The target is a sigma subunit of DNA-directed RNA polymerase from Nostocaceae, possibly a single domain of it. The site is a mostly helical surface, with aromatic and aliphatic side chains bordered by polar residues and a short loop.

Target sequence: MASFGSDTVGIYLREIGRIDRLLPEQEIFYARLVRSMLALEQQKNLLMQRLKRSPNGSELCAEVNKTEAELTQILEQGQLAKHLMITANLRLVVAVAKKYRWSNLEFLDLIQEGAIGLQKAVEKFEPNRGYKFSTYAKGVDSAVNYQSSCRTISHYSPTP

The starting design is a minibinder of 94 residues: NSPSEAEKREMFADIHRLLMRMLAFYGLGDEEAEELMEKVNEIYEEYEENPSDEIIEELIEVLEEIEEWAEENDYDNLVLTIRFLMKILEGMMQ

The predicted pose of the binder on its target:
């Protein structure tokens, strides 16, 4: 998440304005790495359910038939790919947040909520389904910002 | 072939496709970009015939050249992508 200080919105908008959008081939490449990481995380979660505790590194390696070095690479590559996909699409976050300026949330808070939505979109995006990441991500961001705006209007805030 | 070797070949091919597409996009009409594309293609062909860590090192050296060219032209997204690819390639070596 970007850190915000005085006059930060103007600086933030200039910074994201310099970031080129990803080419379609980049989106596919990065999305595959993200999905490999998520598949590993799912295997770890299933192992945790069977063990009723967190597995150690050796147990996870044996479960997925990979070395610790290979697991580290999958996790690091996936996290970095996710970061690059989020960073390259920050203009979308701003565009969606503008639609919800009517809410009681400050604009910077809408941007933060939209960035969370963008992260969810990256994790759920299926690159082989024939539509652009930006189209999918816009729908997810809009749903997140709408829900956050409705919570602000309500007298009852949901607990996590 | 081990699964690890098949995975390395697939990753190297994916990196090759991505590099060629990005160089063609950013380097349209640029002689240096065309020379870099030729180097990338030659290294890819060598890897396909005889995969080795030495050939991965050769690609990393060319990626350093591409990074410099991208920095000189203020192609920030390309610079970040090249650094990411170098980390992937380093991880593919023993």
């Amino acid at each position: 998440m970007a850190s915000f200080g005085s006059d930060t919105v103007g600086i933030y908008l200039r910074e994201i304005g310099r970031i080129d959008r990803l080419l379609p081939e980049q989106e596919i490449f990065y999305a595959r790495l993200v999905r490999s990481m998520l598949a590993l995380e799912q295997q770890k979660n299933l192992l945790m359910q069977r063990l009723k505790r967190s597995p150690n590194g050796s147990e996870l390696c044996a479960e997925v038939n990979k070395t610790e070095a290979e697991l580290t690479q999958i996790l690091e590559q996936g996290q970095l790919a996710k970061h690059l996909m989020i960073t390259a699409n920050l203009r979308l976050v701003v565009a969606v947040a503008k639609k919800y300026r009517w809410s009681n949330l400050e604009f910077l808070d809408l941007i933060q909520e939209g960035a969370i939505g963008l992260q969810k979109a990256v994790e759920k995006f299926e690159p082989n389904r024939g539509y652009k990441f930006s189209t999918y991500a816009k729908g997810v961001d809009s749903a997140v910002n709408y829900q956050s705006s409705c919570r602000t209007i309500s007298h009852y805030s949901p607990t996590p | 072939n081990s699964p690890s070797e098949a995975e390395k070949r697939e990753m190297f091919a994916d990196i090759h496709r991505l590099l060629m597409r990005m160089l063609a996009f950013y380097g349209l009409g640029d002689e240096e970009a065309e020379e870099l594309m030729e180097k990338v293609n030659e290294i890819y062909e060598e890897y396909e015939e005889n995969p080795s860590d030495e050939i991965i090192e050769e690609l990393i050296e060319v990626l350093e050249e591409i990074e410099e060219w991208a920095e000189e032209n203020d192609y920030d997204n390309l610079v970040l992508t090249i650094r990411f690819l170098m980390k992937i390639l380093e991880g593919m070596m023993q």

All structures and binding outcomes here are computed predictions, and none has been measured experimentally.

The starting binder meets the target through helices 1 and 4. Binder M11, D14, I15, L18, L85 and I88 gather around target F29, while binder F84 lies in the neighbouring hydrophobic patch and T81 hydrogen-bonds to target Q26 and Y30. Each mutant is built on, and compared with, the incumbent, meaning the best design so far. Mutations always refer to the binder.

S4D/L18I ranks far worse than the starting design. In helix 1, binder L18 lies against target E25, Q26 and F29, whereas S4 only grazes target E70. The mutant cannot be placed reliably on the target, so it has no new contacts to inspect. Isoleucine branches closer to the backbone than leucine and may fit this spot poorly, but an aspartate near target E70 could also contribute.

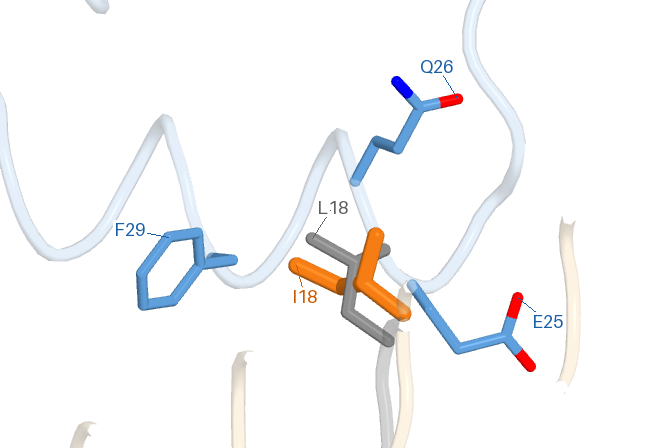
L18I is shown with target E25, Q26 and F29, with the old side chain gray, the new one orange and the target's residues blue. In every panel, a dashed line is a polar contact in that particular model; the description keeps to bonds found in a majority of the models.

For M11A/R21K, the predicted effect is strongly negative. In the incumbent, binder M11 touches target F29, and binder R21 both rests against target E25 and forms a salt bridge with it. No dependable binding arrangement emerges for the mutant. Alanine removes most of a hydrophobic side chain, and lysine keeps the charge while changing its reach and geometry, but this pair does not separate their effects.

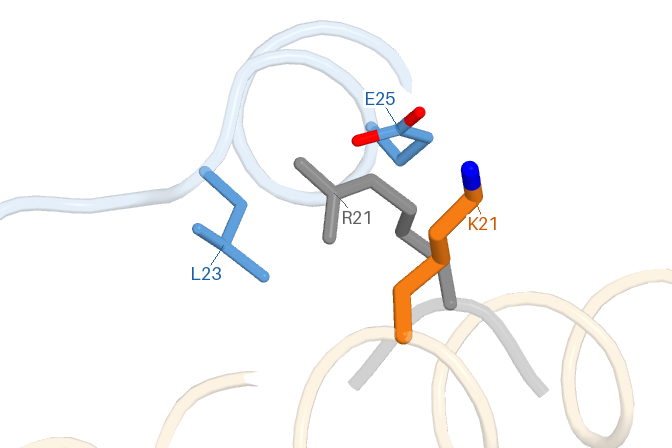
R21K is shown beside target L23 and E25.

M22I/T81I underperforms in silico by a wide margin. Binder M22 in helix 1 and T81 in helix 4 both contact target Q26, and the threonine also hydrogen-bonds to target Y30. The mutant's position on the target is uncertain. Isoleucine has no hydroxyl to sustain those bonds, which is a plausible cause, although replacing the flexible methionine may matter too.

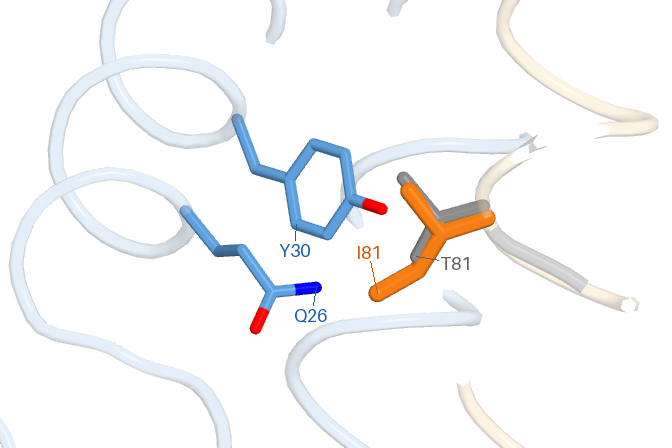
T81I is shown with target Q26 and Y30, with the mutant laid onto the earlier design's pose.

N77Q/F84L ranks better and becomes the incumbent. Both mutations are in helix 4. Binder N77 only skims target D20, R21, L22 and Q26, while the longer glutamine settles against the loop residues D20 and L22. At binder position 84, leucine keeps the contacts with target Y30, L33, L80, A81 and L84 but gives up target Q77. Binder T81 also gains packing against target Y30. Better reach to the loop, an easier fit in the hydrophobic patch, or both could explain the gain.

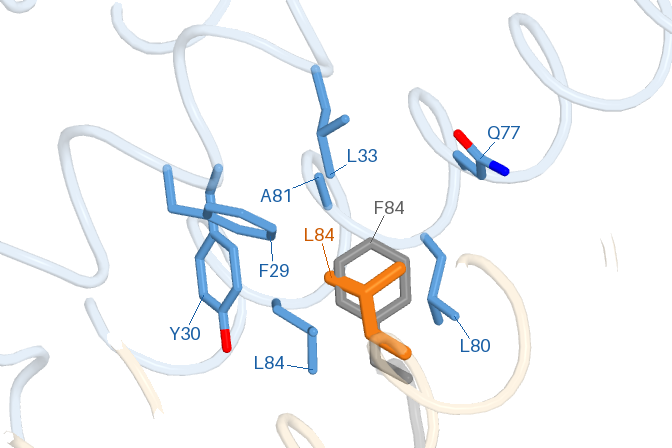
F84L is shown among target F29, Y30, L33, Q77, L80, A81 and L84.

With F25H, predicted affinity increases, and the mutation is carried forward. This helix 1 position leans on target L23 both before and after the change, and neighbouring binder Y26 regains a hydrogen bond to target D20 seen in the starting design. The gain belongs to the histidine, since nothing else changes. A smaller, more polar ring may suit a loop where leucine sits among charged residues.

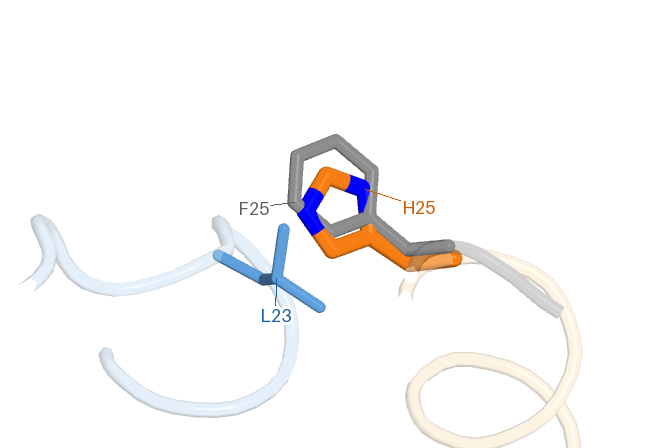
F25H is shown next to target L23.

L18F/L84W ranks far worse than the incumbent. Binder L18 contacts target E25, Q26 and F29, and binder L84 at this stage contacts target Y30, L33, Q77 and L80. With both leucines enlarged to aromatics, the model finds no trustworthy pose. Crowding in the middle of the interface is a reasonable inference, though either ring could be responsible.

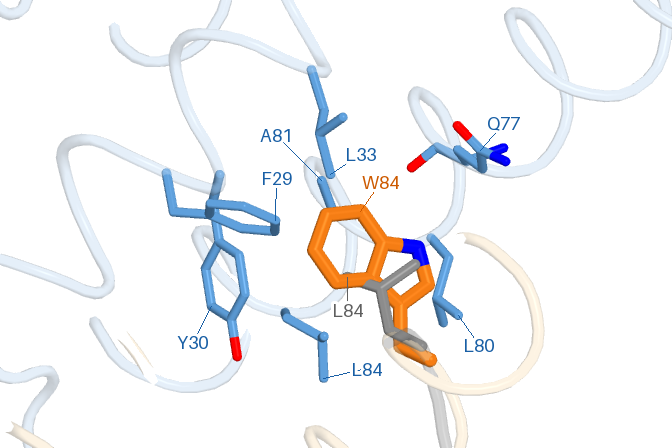
L84W, overlaid on the earlier design's pose, is shown with target residues including Y30, L33, Q77 and L80.

Predicted affinity decreases sharply with M22R/H25R. In the incumbent, binder M22 rests on target Q26 and binder H25 on target L23, while the mutant has no well-defined placement. Two long, positive side chains one helical turn apart may repel each other or substitute poorly for that packing, even with target E25 and E27 nearby.

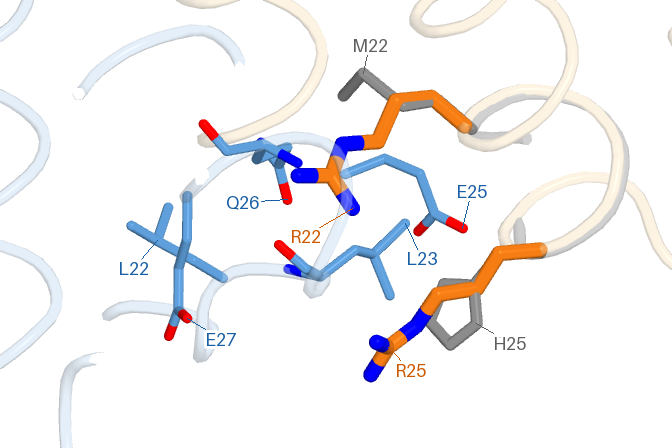
M22R/H25R, superposed on the earlier design's pose, is shown with target L22, L23, E25, Q26 and E27.

R21K/K87F outperforms the incumbent in silico, and both mutations are kept. Binder K21 still lies against target E25 but lacks the arginine's salt bridge. In helix 4, K87 hardly reaches target Q77, whereas F87 packs against target Q73, E76 and Q77 and makes a backbone hydrogen bond to Q73. The ring's broad contact seems the likelier source of the gain, although it is not isolated. Since R21K is tolerated here, suspicion for the earlier M11A/R21K loss shifts toward M11A.

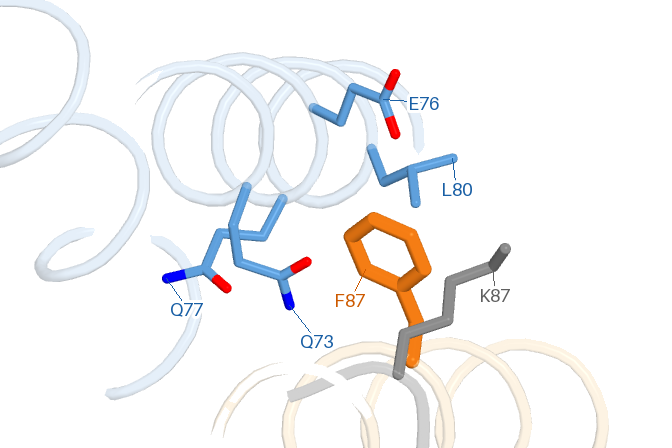
K87F is shown with target Q73, E76, Q77 and L80.

D14T/Y26I has a large negative predicted effect. In the incumbent's helix 1, D14 touches target F29 and forms a salt bridge with target R32, while Y26 hydrogen-bonds to target D20. The mutant's complex is too uncertain to interpret. Threonine lacks the charge and isoleucine the hydroxyl, so the loss of either polar interaction could be to blame.

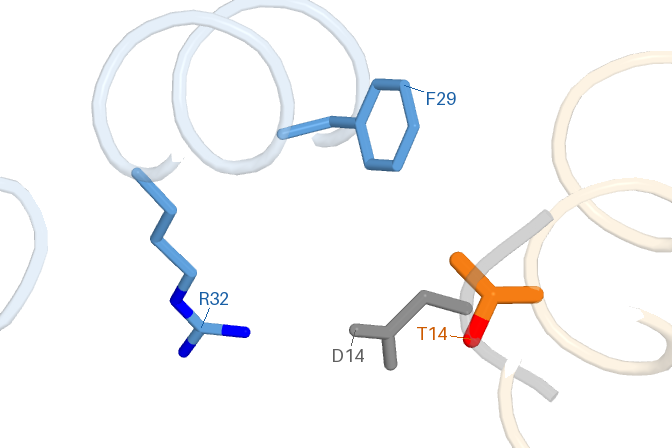
D14T is shown beside target F29 and R32.

T81N/F87R ranks far worse. Binder N81 keeps the hydrogen bonds to target Q26 and Y30 and adds contact with target L84. Binder R87 forms a salt bridge with target E76 but loses the ring's packing and the backbone bond to target Q73. Elsewhere, binder K21 gains a salt bridge with target E25, while binder I15, H25 and Q77 come away from target F29, L23 and L22, respectively. The new charge pairs apparently do not make up for the lost packing, though either mutation could drive the shift.

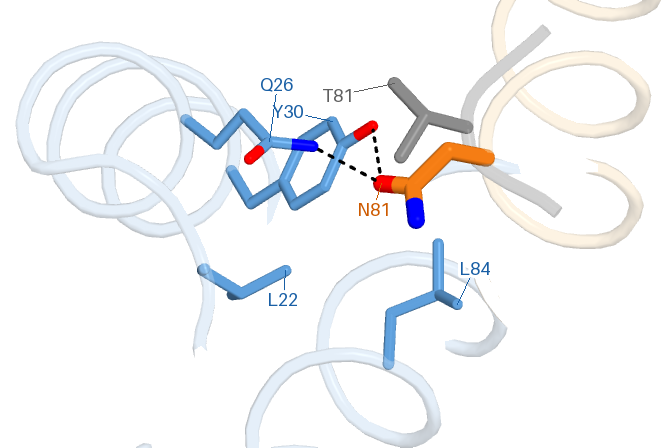
T81N is shown with target L22, Q26, Y30 and L84.

S4A ranks about the same, so the incumbent stays. Neither serine nor alanine holds a consistent target contact from this spot at the start of helix 1, which suggests that the hydroxyl contributes little.

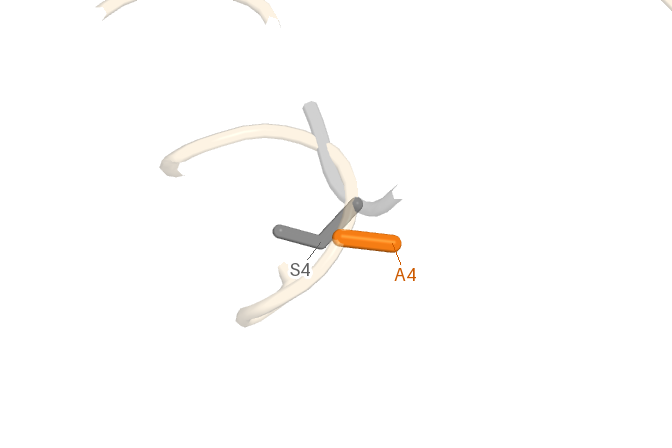
S4A is shown with no target residue close enough to be drawn.

The predicted effect of D76S/L80R is positive, making this mutant the incumbent. In helix 4, binder D76 has no stable target contact, while S76 brushes target R18 and D20. Binder R80 lies against target L84, as the leucine does before it. Binder Q77 picks up packing on target D20 again, and binder L84 loses touch with target Q77. Removing an acid and adding a base may ease the approach to target D20, but the contact changes are modest and neither mutation can be credited alone.

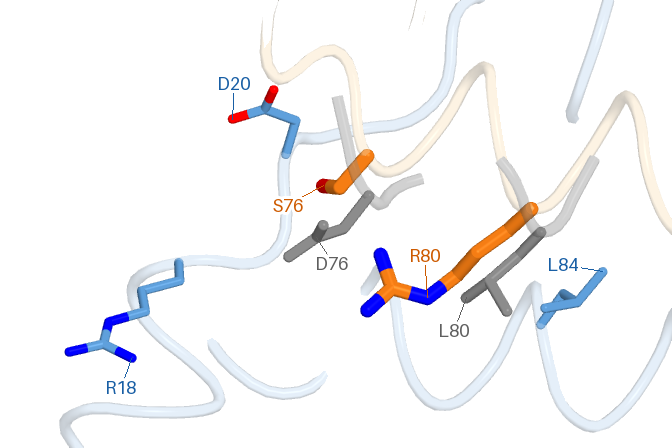
D76S/L80R is shown with target R18, D20 and L84.

N41D/L84F underperforms in silico. Binder position 41, in helix 2, makes no lasting target contact in either form. Binder L84 touches target Y30, L80 and L84, and phenylalanine extends this to target F29, L33, Q77 and A81. Binder S76, R80 and G91 also gain contacts, but F87 loses its hold on target Q73 and Q77. The larger residue may fill the patch at its neighbour's expense, although an effect of N41D cannot be excluded.

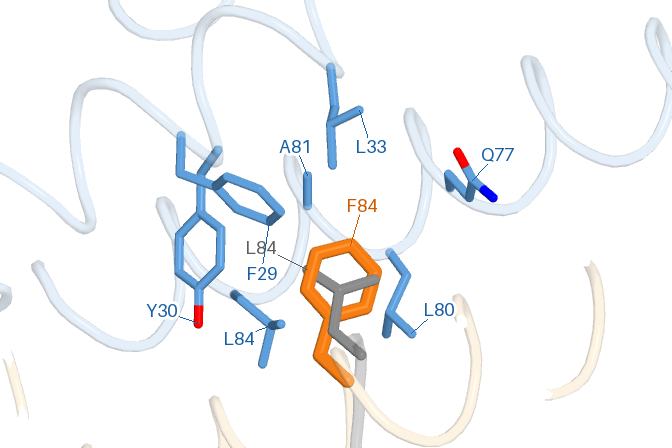
L84F is shown among target F29, Y30, L33, Q77, L80, A81 and L84.

With T81V/L85K, predicted affinity decreases greatly. The incumbent's T81 hydrogen-bonds to target Q26 and Y30, and its L85 sits against target F29. The mutant yields no reliable complex. Valine keeps threonine's shape without the hydroxyl, and lysine brings charge into a hydrophobic cluster, so either could be costly.

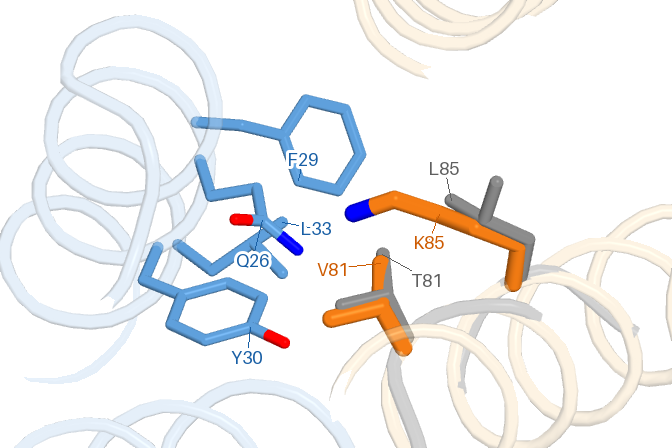
T81V/L85K, laid onto the earlier design's pose, is shown with target Q26, F29, Y30 and L33.

P3I/I88L ranks far worse than the incumbent. Near the binder's N terminus, P3 has no regular target contact, whereas I3 gains packing and a backbone hydrogen bond with target E70. In helix 4, L88 touches target F29, L33 and Q77, just as I88 does. The contacts do not explain this result.

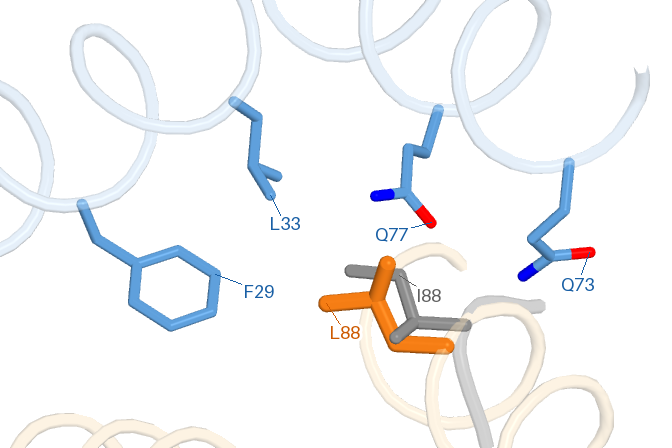
I88L is shown with target F29, L33, Q73 and Q77.

M11F/L84I underperforms heavily in silico. Binder M11 rests on target F29, but F11 finds no steady partner. Binder I84 keeps target L80 while exchanging target Y30 and L84 for F29 and Q77. Binder M22 and T81 gain contacts, yet D14 and I15 leave target F29, and E7 loses its salt bridge with target K66. This pattern suggests that the early part of helix 1 lifts away, through either mutation or both.

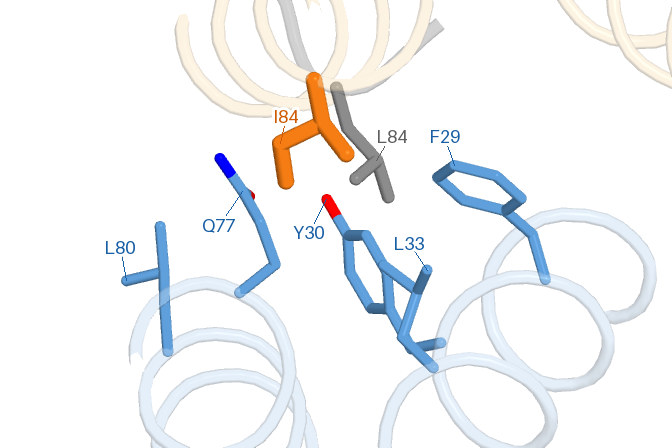
L84I is shown with target F29, Y30, L33, Q77 and L80, with the old binder laid onto the new pose.

For L84F/F87L, the predicted effect is negative. Binder F84 adds contacts with target L33, Q77 and A81, and binder G91 gains a backbone hydrogen bond to target Q73. However, where binder F87 spans target Q73, E76, Q77 and L80, leucine only grazes the last of these, and binder I88 loses target L33. As with N41D/L84F, wider contact at binder position 84 accompanies poorer contact at 87, and the trade appears unfavorable.

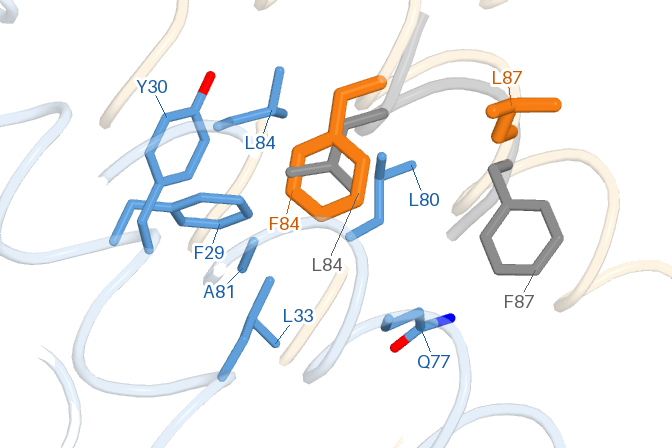
L84F/F87L is shown with target F29, Y30, L33, Q77, L80, A81 and L84.

The best design overall is the incumbent established by D76S/L80R, which carries R21K/F25H/D76S/N77Q/L80R/F84L/K87F. It ranks far better than the starting design, and its interface is predicted with confidence.

Final sequence: NSPSEAEKREMFADIHRLLMKMLAHYGLGDEEAEELMEKVNEIYEEYEENPSDEIIEELIEVLEEIEEWAEENDYSQLVRTIRLLMFILEGMMQ

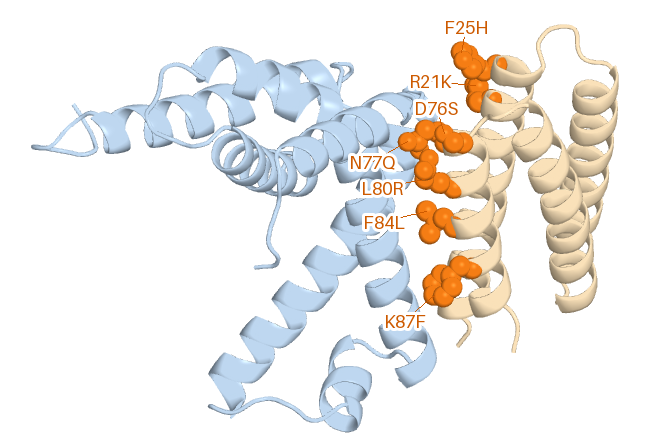
The whole final complex is shown with the target pale blue, the binder pale orange and the side chains that differ from the start as orange spheres.

The predictions favor a binder that surrounds target F29 with nonaromatic hydrophobic side chains: M11, I15 and L18 from helix 1, and L85 and I88 from helix 4. Beside this cluster, they favor a medium-sized leucine at binder position 84, facing target Y30, L80 and L84, and an aromatic ring at 87 lying across target Q73, E76, Q77 and L80. The best design also keeps T81 for hydrogen bonds to target Q26 and Y30, and the acids E7 and D14 opposite target K66 and R32. Along the target loop, the preferred binder residues are histidine at 25 and glutamine at 77, with serine at 76 and arginine at 80 nearby.

The predictions disfavor mutants that bring aromatic bulk to binder positions 11, 18 or 84, put positive charge at 22, 25 or 85, replace T81, or remove the ring at 87. Even exchanges between leucine and isoleucine appear in large losses, and added contacts or salt bridges do not ensure a better rank. Of the retained mutations only F25H is tested alone, so the other preferences are inferences from paired mutations and modelled contacts.